Redesigning a minibinder against the toxin Doc

The binder covers a mostly helical surface of Doc, a toxin from Micromonosporaceae. Nonpolar side chains fill much of this surface, with aspartates on one side and a lysine and an arginine on the other. All structures and binding effects described here are computed, and none has been measured.

Target sequence: MIYLDVEDLVDIAAAVLAPQDVVIRDLGLLSMSAHRPQTRAFGHEPYPTVADKAAALLVALCMNHPLQDGNKRIALAAAWVFCGLHTGGQPEMTNDDAFNLVMGVAEGRLDVPEVSAALWKAGIVGS

Starting binder: MSELIELFARSPRDPEEARRMISFLQAAAAVFSVFGTNEELRLFYAERAEELRQVYLRYRAEERRR

Predicted structure:
Amino acid sequence: MIYLDVEDLVDIAAAVLAPQDVVIRDLGLLSMSAHRPQTRAFGHEPYPTVADKAAALLVALCMNHPLQDGNKRIALAAAWVFCGLHTGGQPEMTNDDAFNLVMGVAEGRLDVPEVSAALWKAGIVGS
Amino acid sequence: MSELIELFARSPRDPEEARRMISFLQAAAAVFSVFGTNEELRLFYAERAEELRQVYLRYRAEERRR
Repeated sequence: MIYLDVEDLVDIAAAVLAPQDVVIRDLGLLSMSAHRPQTRAFGHEPYPTVADKAAALLVALCMNHPLQDGNKRIALAAAWVFCGLHTGGQPEMTNDDAFNLVMGVAEGRLDVPEVSAALWKAGIVGS
Repeated sequence: MSELIELFARSPRDPEEARRMISFLQAAAAVFSVFGTNEELRLFYAERAEELRQVYLRYRAEERRR
């Protein structure tokens, strides 16, 4: 399993915010977001599958708000990078569905289970 | 910043690097599509990703022969 670290997230942010500068609001929250997919509790992984881990990353970046601007864009991008690293492809969903997924998380309507289910339906199957 | 420029400009050294570069470029292009911004950069990222995908497929074919 390949995890994205803070440096990876900054690189992703630079790509998707270009030509806008990346401004980190809270480096600690960015680090916490990067580590959420690999969280372990009492010998269990709360996020065991690729879809669960990508969902955890997306939700963490949306909700922790680690950047001054572009948190929704980096949340989507980071999740898509993670899926690509582990499946060789991107989630198969329309632009509207992807936008509504990110907005649903940012507005507090969707959480990791819902995002993971959407990714699974979009072809992110496997562990 | 300079790592991002290198991702756009240089050739990958091995299949793992190619896969990482492809994933970054494809995700960046997808975000521009989803949020409806900067069509020129979207196209650039998508085209570079496809170039690297061809390189990746060549690496995988070589591994199967070994």

The binder has 66 residues and three helices, with helix 2 making most of the contacts. Each round edits the template, meaning the best design so far. Edited positions always belong to the binder.

1. V34Y/N38Y replaces Val34 in helix 2, which rests against target Leu76, Asn95, Ala98 and Phe99, and loop residue Asn38, which grazes target Ala18 and Pro19. The variant is predicted to bind much more weakly. Tyr34 hydrogen-bonds to target Trp80 but leaves Leu76 and Phe99, while Tyr38 meets target Pro19. The ring may be too large for valine's niche.

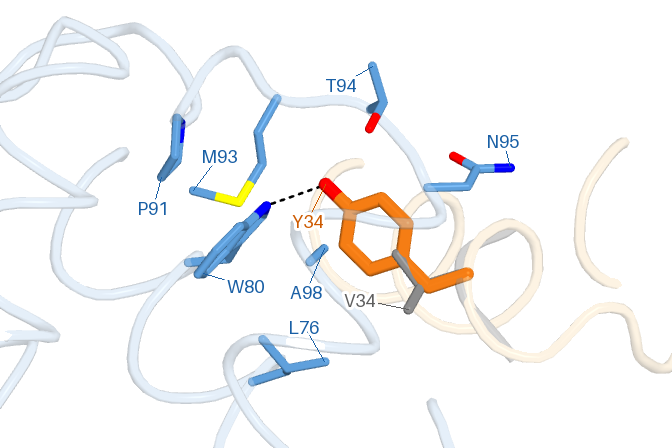
V34Y near target Leu76, Trp80 and Asn95, with the old side chain gray, the new one orange and target residues blue. The close-ups each come from a single predicted structure, whose polar contacts are dashed; only those that persist from model to model count as bonds in the text.

2. V31K/F32L/F35L alters three helix 2 residues. Val31 touches target Val16, Arg73, Leu76 and Ala77; Phe32 touches Val16; and Phe35 touches Lys72, Arg73 and Phe99. The design ranks far worse, with no reliable placement on the target. Burying lysine beside target Arg73 is a plausible cause, as is losing two aromatic rings.

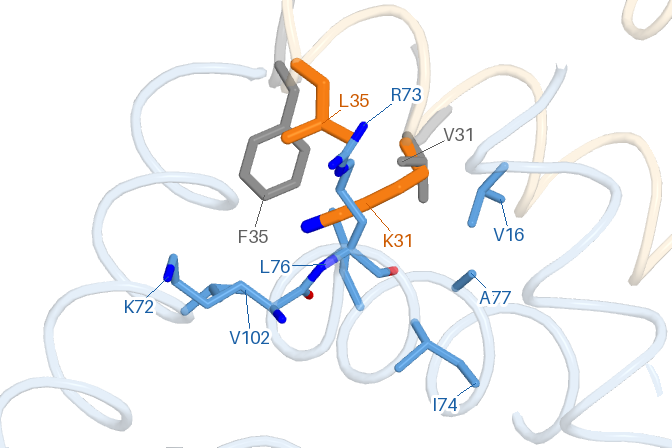
V31K and F35L, laid onto the template's pose, near target Val16, Lys72 and Arg73.

3. R19L/F24L, in helix 2, removes Arg19, which hydrogen-bonds to the backbone of target Leu85, and Phe24, which contacts target Asp8, Asp11, Ile12 and Val81. Predicted binding is essentially unchanged. Leu19 only brushes the target, while Leu24 sits against target Ile12 and Ala15, so neither the hydrogen bond nor the ring seems essential.

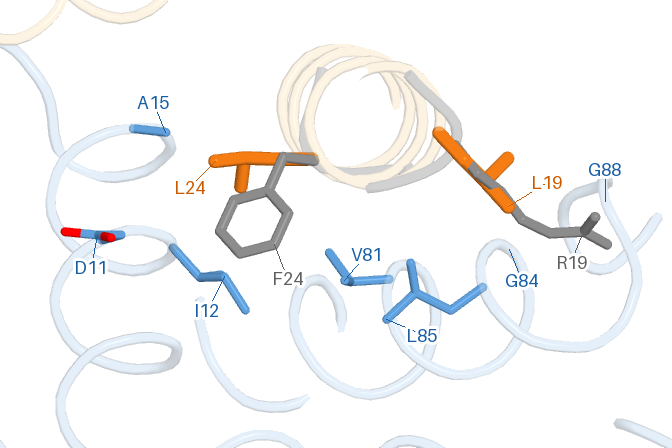
F24L and R19L near target Ile12, Ala15 and Leu85.

4. L7R/D14T changes Leu7 in helix 1 and Asp14 in a loop, neither in steady contact with the target. The variant ranks level with the template. Arg7 forms a salt bridge with target Asp11, and Thr14 stays clear. Exposed salt bridges often add little, because water competes for both charges.

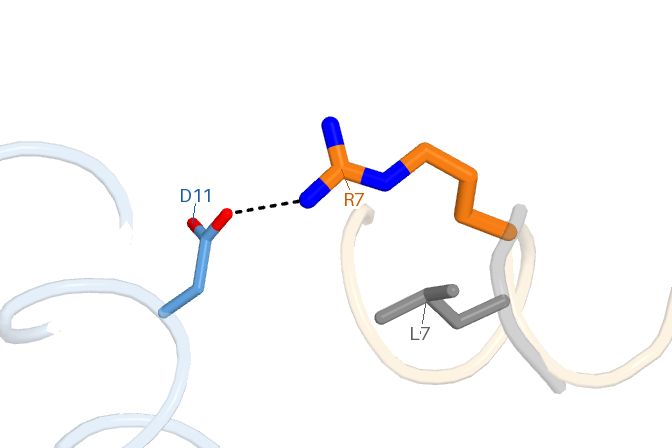
L7R beside target Asp11.

5. L7R/R53H pairs the same helix 1 edit with one at Arg53 in helix 3, also away from the target. Again the ranking holds steady. Arg7 pairs with target Asp11, but binder Arg20 loses its salt bridge to target Asp8, perhaps offsetting any gain.

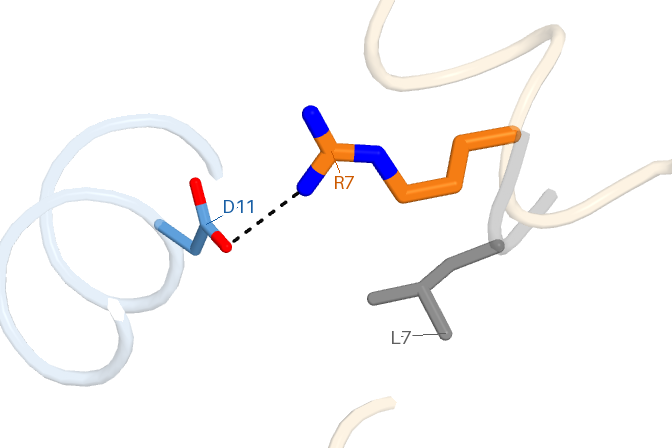
L7R and target Asp11.

6. R19E/A30S/F35R replaces Arg19, bonded to the target Leu85 backbone, Ala30, a helix 2 residue skimming target Trp80 and Gln90, and Phe35, lying against target Lys72, Arg73 and Phe99. The set is predicted to impair binding severely, and the model cannot settle on a complex. Arg35 would face two positive side chains, making repulsion one likely contributor.

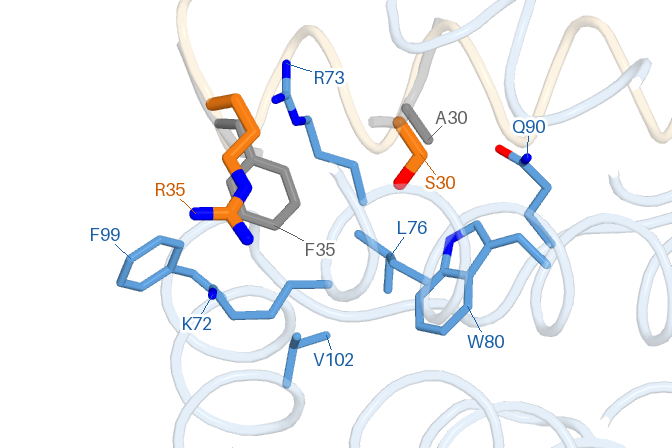
F35R and A30S, laid onto the template's pose, near target Lys72, Arg73 and Trp80.

7. F8Y/T37L edits Phe8 in helix 1 and Thr37 in the loop after helix 2, both lacking lasting target contacts. This design is predicted to bind more tightly and becomes the template. Tyr8 makes no steady contact, but Leu37 reaches target Arg73, and binder Ser33 gains a hydrogen bond to target Asn95. Leucine may help by covering the arginine's hydrocarbon stem, though neither edit is tested alone.

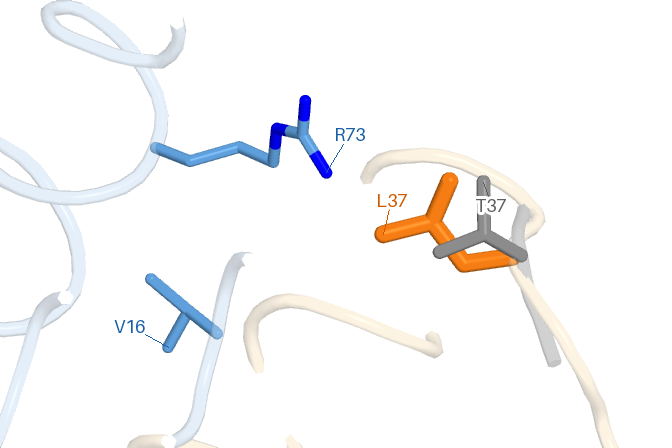
T37L near target Val16 and Arg73.

8. R19L/F24L/L41I revisits Arg19, at the target Leu85 backbone, and Phe24, on target Asp11, Ile12 and Val81, and adds helix 3's Leu41, on target Ala18. It ranks better, and all three edits carry forward. Leu24 keeps Asp11 and Ile12, while Leu19 and Ile41 touch the target only lightly. The contacts do not explain the gain; the difference from round 3 could reflect Ile41 or the changed template.

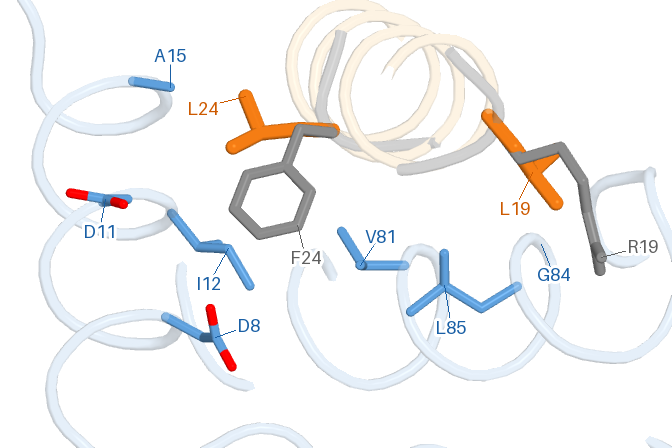
F24L and R19L near target Asp11, Ile12 and Leu85.

9. A30V/R64A enlarges Ala30, just within reach of target Trp80 and Gln90, and trims Arg64, off the interface in helix 3. Predicted binding stays about the same. Val30 fits against Trp80, so there appears to be room here, but little reward for filling it.

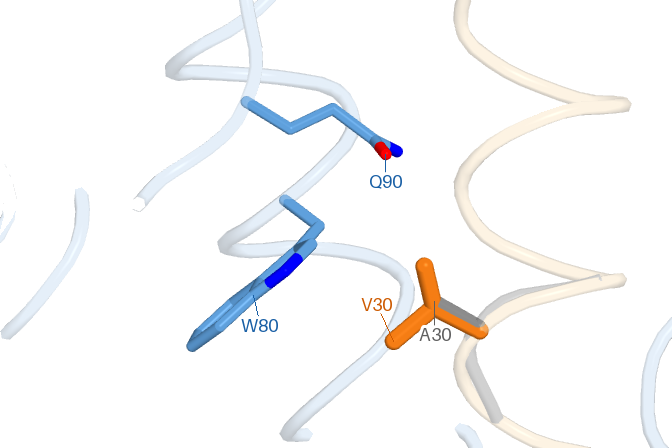
A30V near target Trp80 and Gln90.

10. R20Y/L24Q changes Arg20 in helix 2, here only brushing target Ile2 and Leu85, and Leu24, on target Asp11 and Ile12. The pair is predicted to impair binding. Tyr20 hydrogen-bonds to target Asp8, and Gln24 still meets Ile12. A polar amide on that nonpolar spot may be costly, as may losing a positive charge near the aspartates.

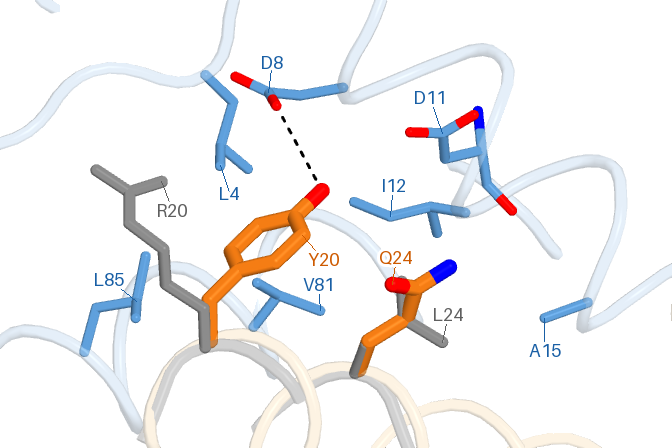
L24Q and R20Y near target Asp8, Ile12 and Leu85.

11. L24I/Y45F swaps Leu24, on target Asp11 and Ile12, for its isomer and takes the hydroxyl from helix 3's Tyr45, which hydrogen-bonds to the target Ala15 backbone. The design ranks about the same. Ile24 contacts target Ile12 and Val81, and Phe45 stays on Ala15. Preserved nonpolar packing may suffice, although a new salt bridge from binder Arg20 to target Asp11 could mask a loss.

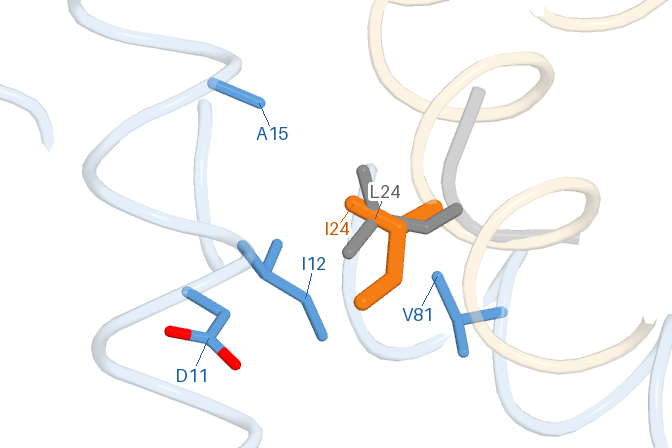
L24I near target Ile12 and Val81.

12. Y8N/S23I/F35L replaces Tyr8, grazing target Asp11, Ser23 in helix 2, against target Val81 and Leu85, and Phe35, on target Lys72, Arg73 and Phe99. Much weaker binding is predicted, and no dependable complex emerges. Isoleucine may crowd serine's space, and leucine may cover too little of the ring's site.

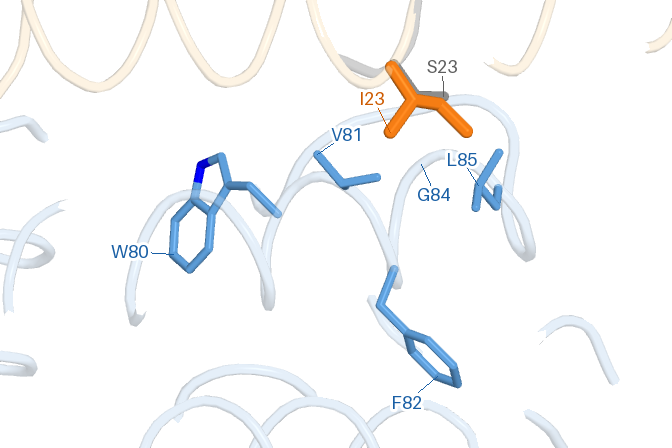
S23I, laid onto the template's pose, near target Val81, Gly84 and Leu85.

13. L24Y/A28I/F35S enlarges Leu24, on target Asp11 and Ile12, and helix 2's Ala28, close to target Ala15 and Val16, while shrinking Phe35 at target Lys72, Arg73 and Phe99. The variant ranks far worse, its position on the target uncertain. Extra bulk could lift the helix, while serine would leave the aromatic site largely empty.

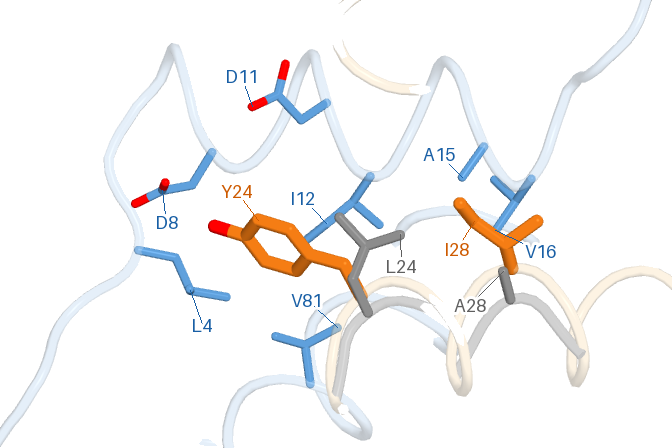
L24Y and A28I, laid onto the template's pose, near target Ile12, Ala15 and Val16.

14. L7R/I22V changes Leu7 and helix 2's Ile22, neither steadily touching the target. The pair is predicted to improve binding and joins the template. Arg7 only skims target Asp11 and Ala14, Val22 makes no steady contact, and binder Leu19 settles onto target Leu85. Since L7R brought no gain in rounds 4 and 5, a subtle repositioning may be responsible, but the contacts leave this open.

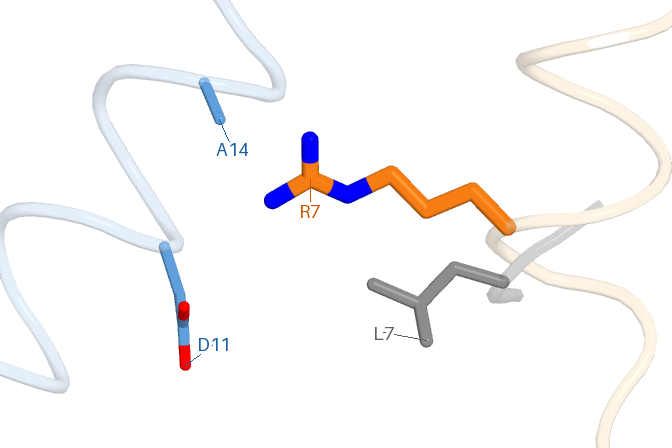
L7R near target Asp11 and Ala14.

15. L24F/L37F puts rings in place of Leu24, on target Ile12, and Leu37, on target Arg73. The design is predicted to bind far more weakly. Yet Phe24 reaches target Asp11, Ile12 and Ala15, and Phe37 keeps Arg73, so the contacts offer no clear cause. Earlier templates accommodated Phe24, which casts some suspicion on Phe37.

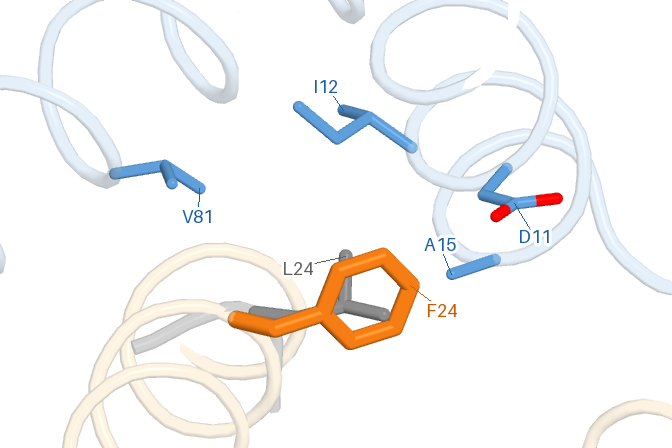
L24F near target Asp11, Ile12 and Ala15.

16. Y8F/R20F/F35M edits Tyr8, lightly touching target Asp11, Ala14 and Ala15; Arg20, salt-bridged to target Asp8; and Phe35, on target Lys72, Arg73 and Phe99. It ranks worse. Phe8 and Phe20 both pack against the target, but the salt bridge is gone and Met35 misses Lys72. Either loss could outweigh the new packing.

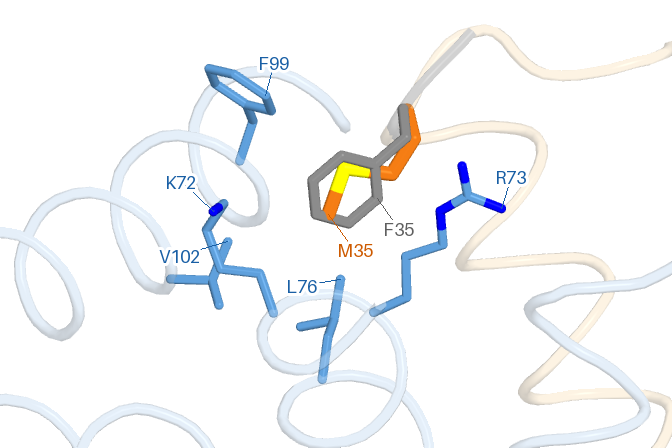
F35M near target Lys72, Arg73 and Phe99.

17. L24E/A28L/Y45V replaces Leu24, on target Ile12, Ala28, near target Ala15 and Val16, and Tyr45, bonded to the target Ala15 backbone. The edits are predicted to impair binding greatly. Glu24 trades Ile12 for target Val81, Val45 loses contact, and Leu28 presses on target Val16 while binder Val31 leaves it. An acid near the target's aspartates, crowding and lost packing could all contribute.

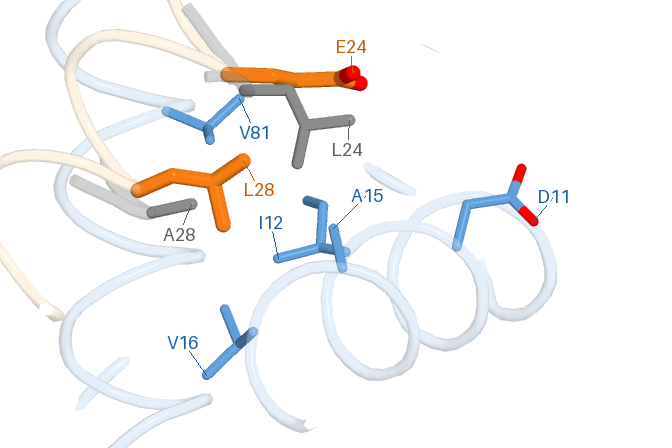
L24E and A28L near target Asp11, Ile12 and Val16.

18. A27R/L37M changes Ala27 in helix 2, nestled against target Ala77 and Trp80, and Leu37, on target Arg73. The variant ranks far worse and yields no trustworthy bound structure. A long, charged arginine probably cannot fit where a methyl group sat, though Met37 may share the blame.

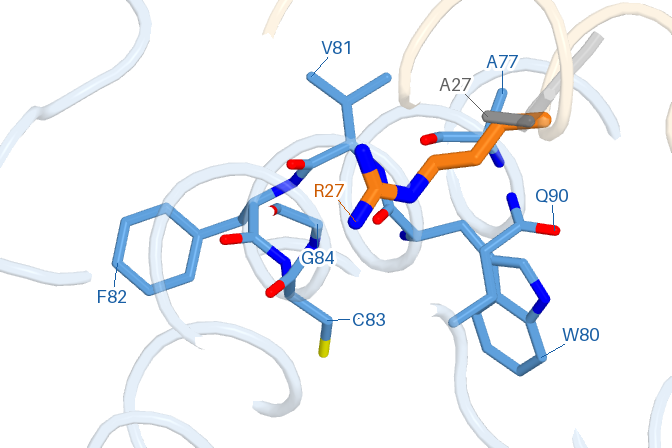
A27R, laid onto the template's pose, near target Ala77, Trp80 and Val81.

The best design comes from round 14 and carries L7R/F8Y/R19L/I22V/F24L/T37L/L41I. It ranks far better than the start, with a confidently modelled interface.

Final binder: MSELIERYARSPRDPEEALRMVSLLQAAAAVFSVFGLNEEIRLFYAERAEELRQVYLRYRAEERRR

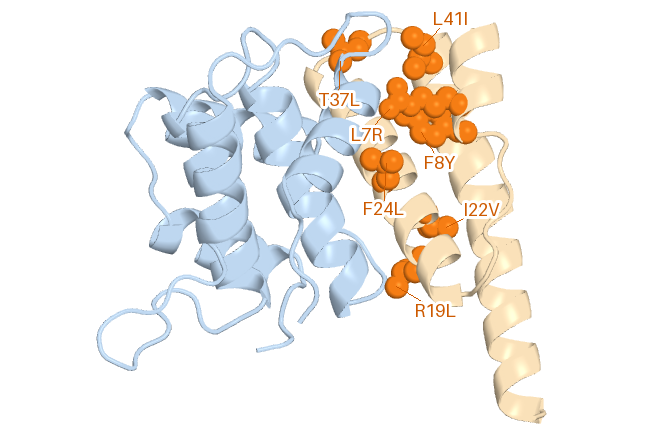
The final complex, with the target pale blue, the binder pale orange and side chains that differ from the start as orange spheres.

Although edits always come in groups, the predictions favor a closely fitted, largely nonpolar helix 2. Binder Val31 and Val34 supply compact side chains around target Leu76, and Phe35 lays a ring against target Lys72, Arg73 and Phe99; every variant replacing it ranks worse. Small residues suit binder positions 23, 27 and 28, and leucine or isoleucine suits position 24, on target Ile12.

At the edges, the predictions favor binder Leu37 on target Arg73, Arg20 near the target's aspartates, and an aromatic residue at 45 over target Ala15. They disfavor added bulk where the helix lies close, positive charge facing target Lys72 and Arg73, and polar or acidic side chains at binder position 24.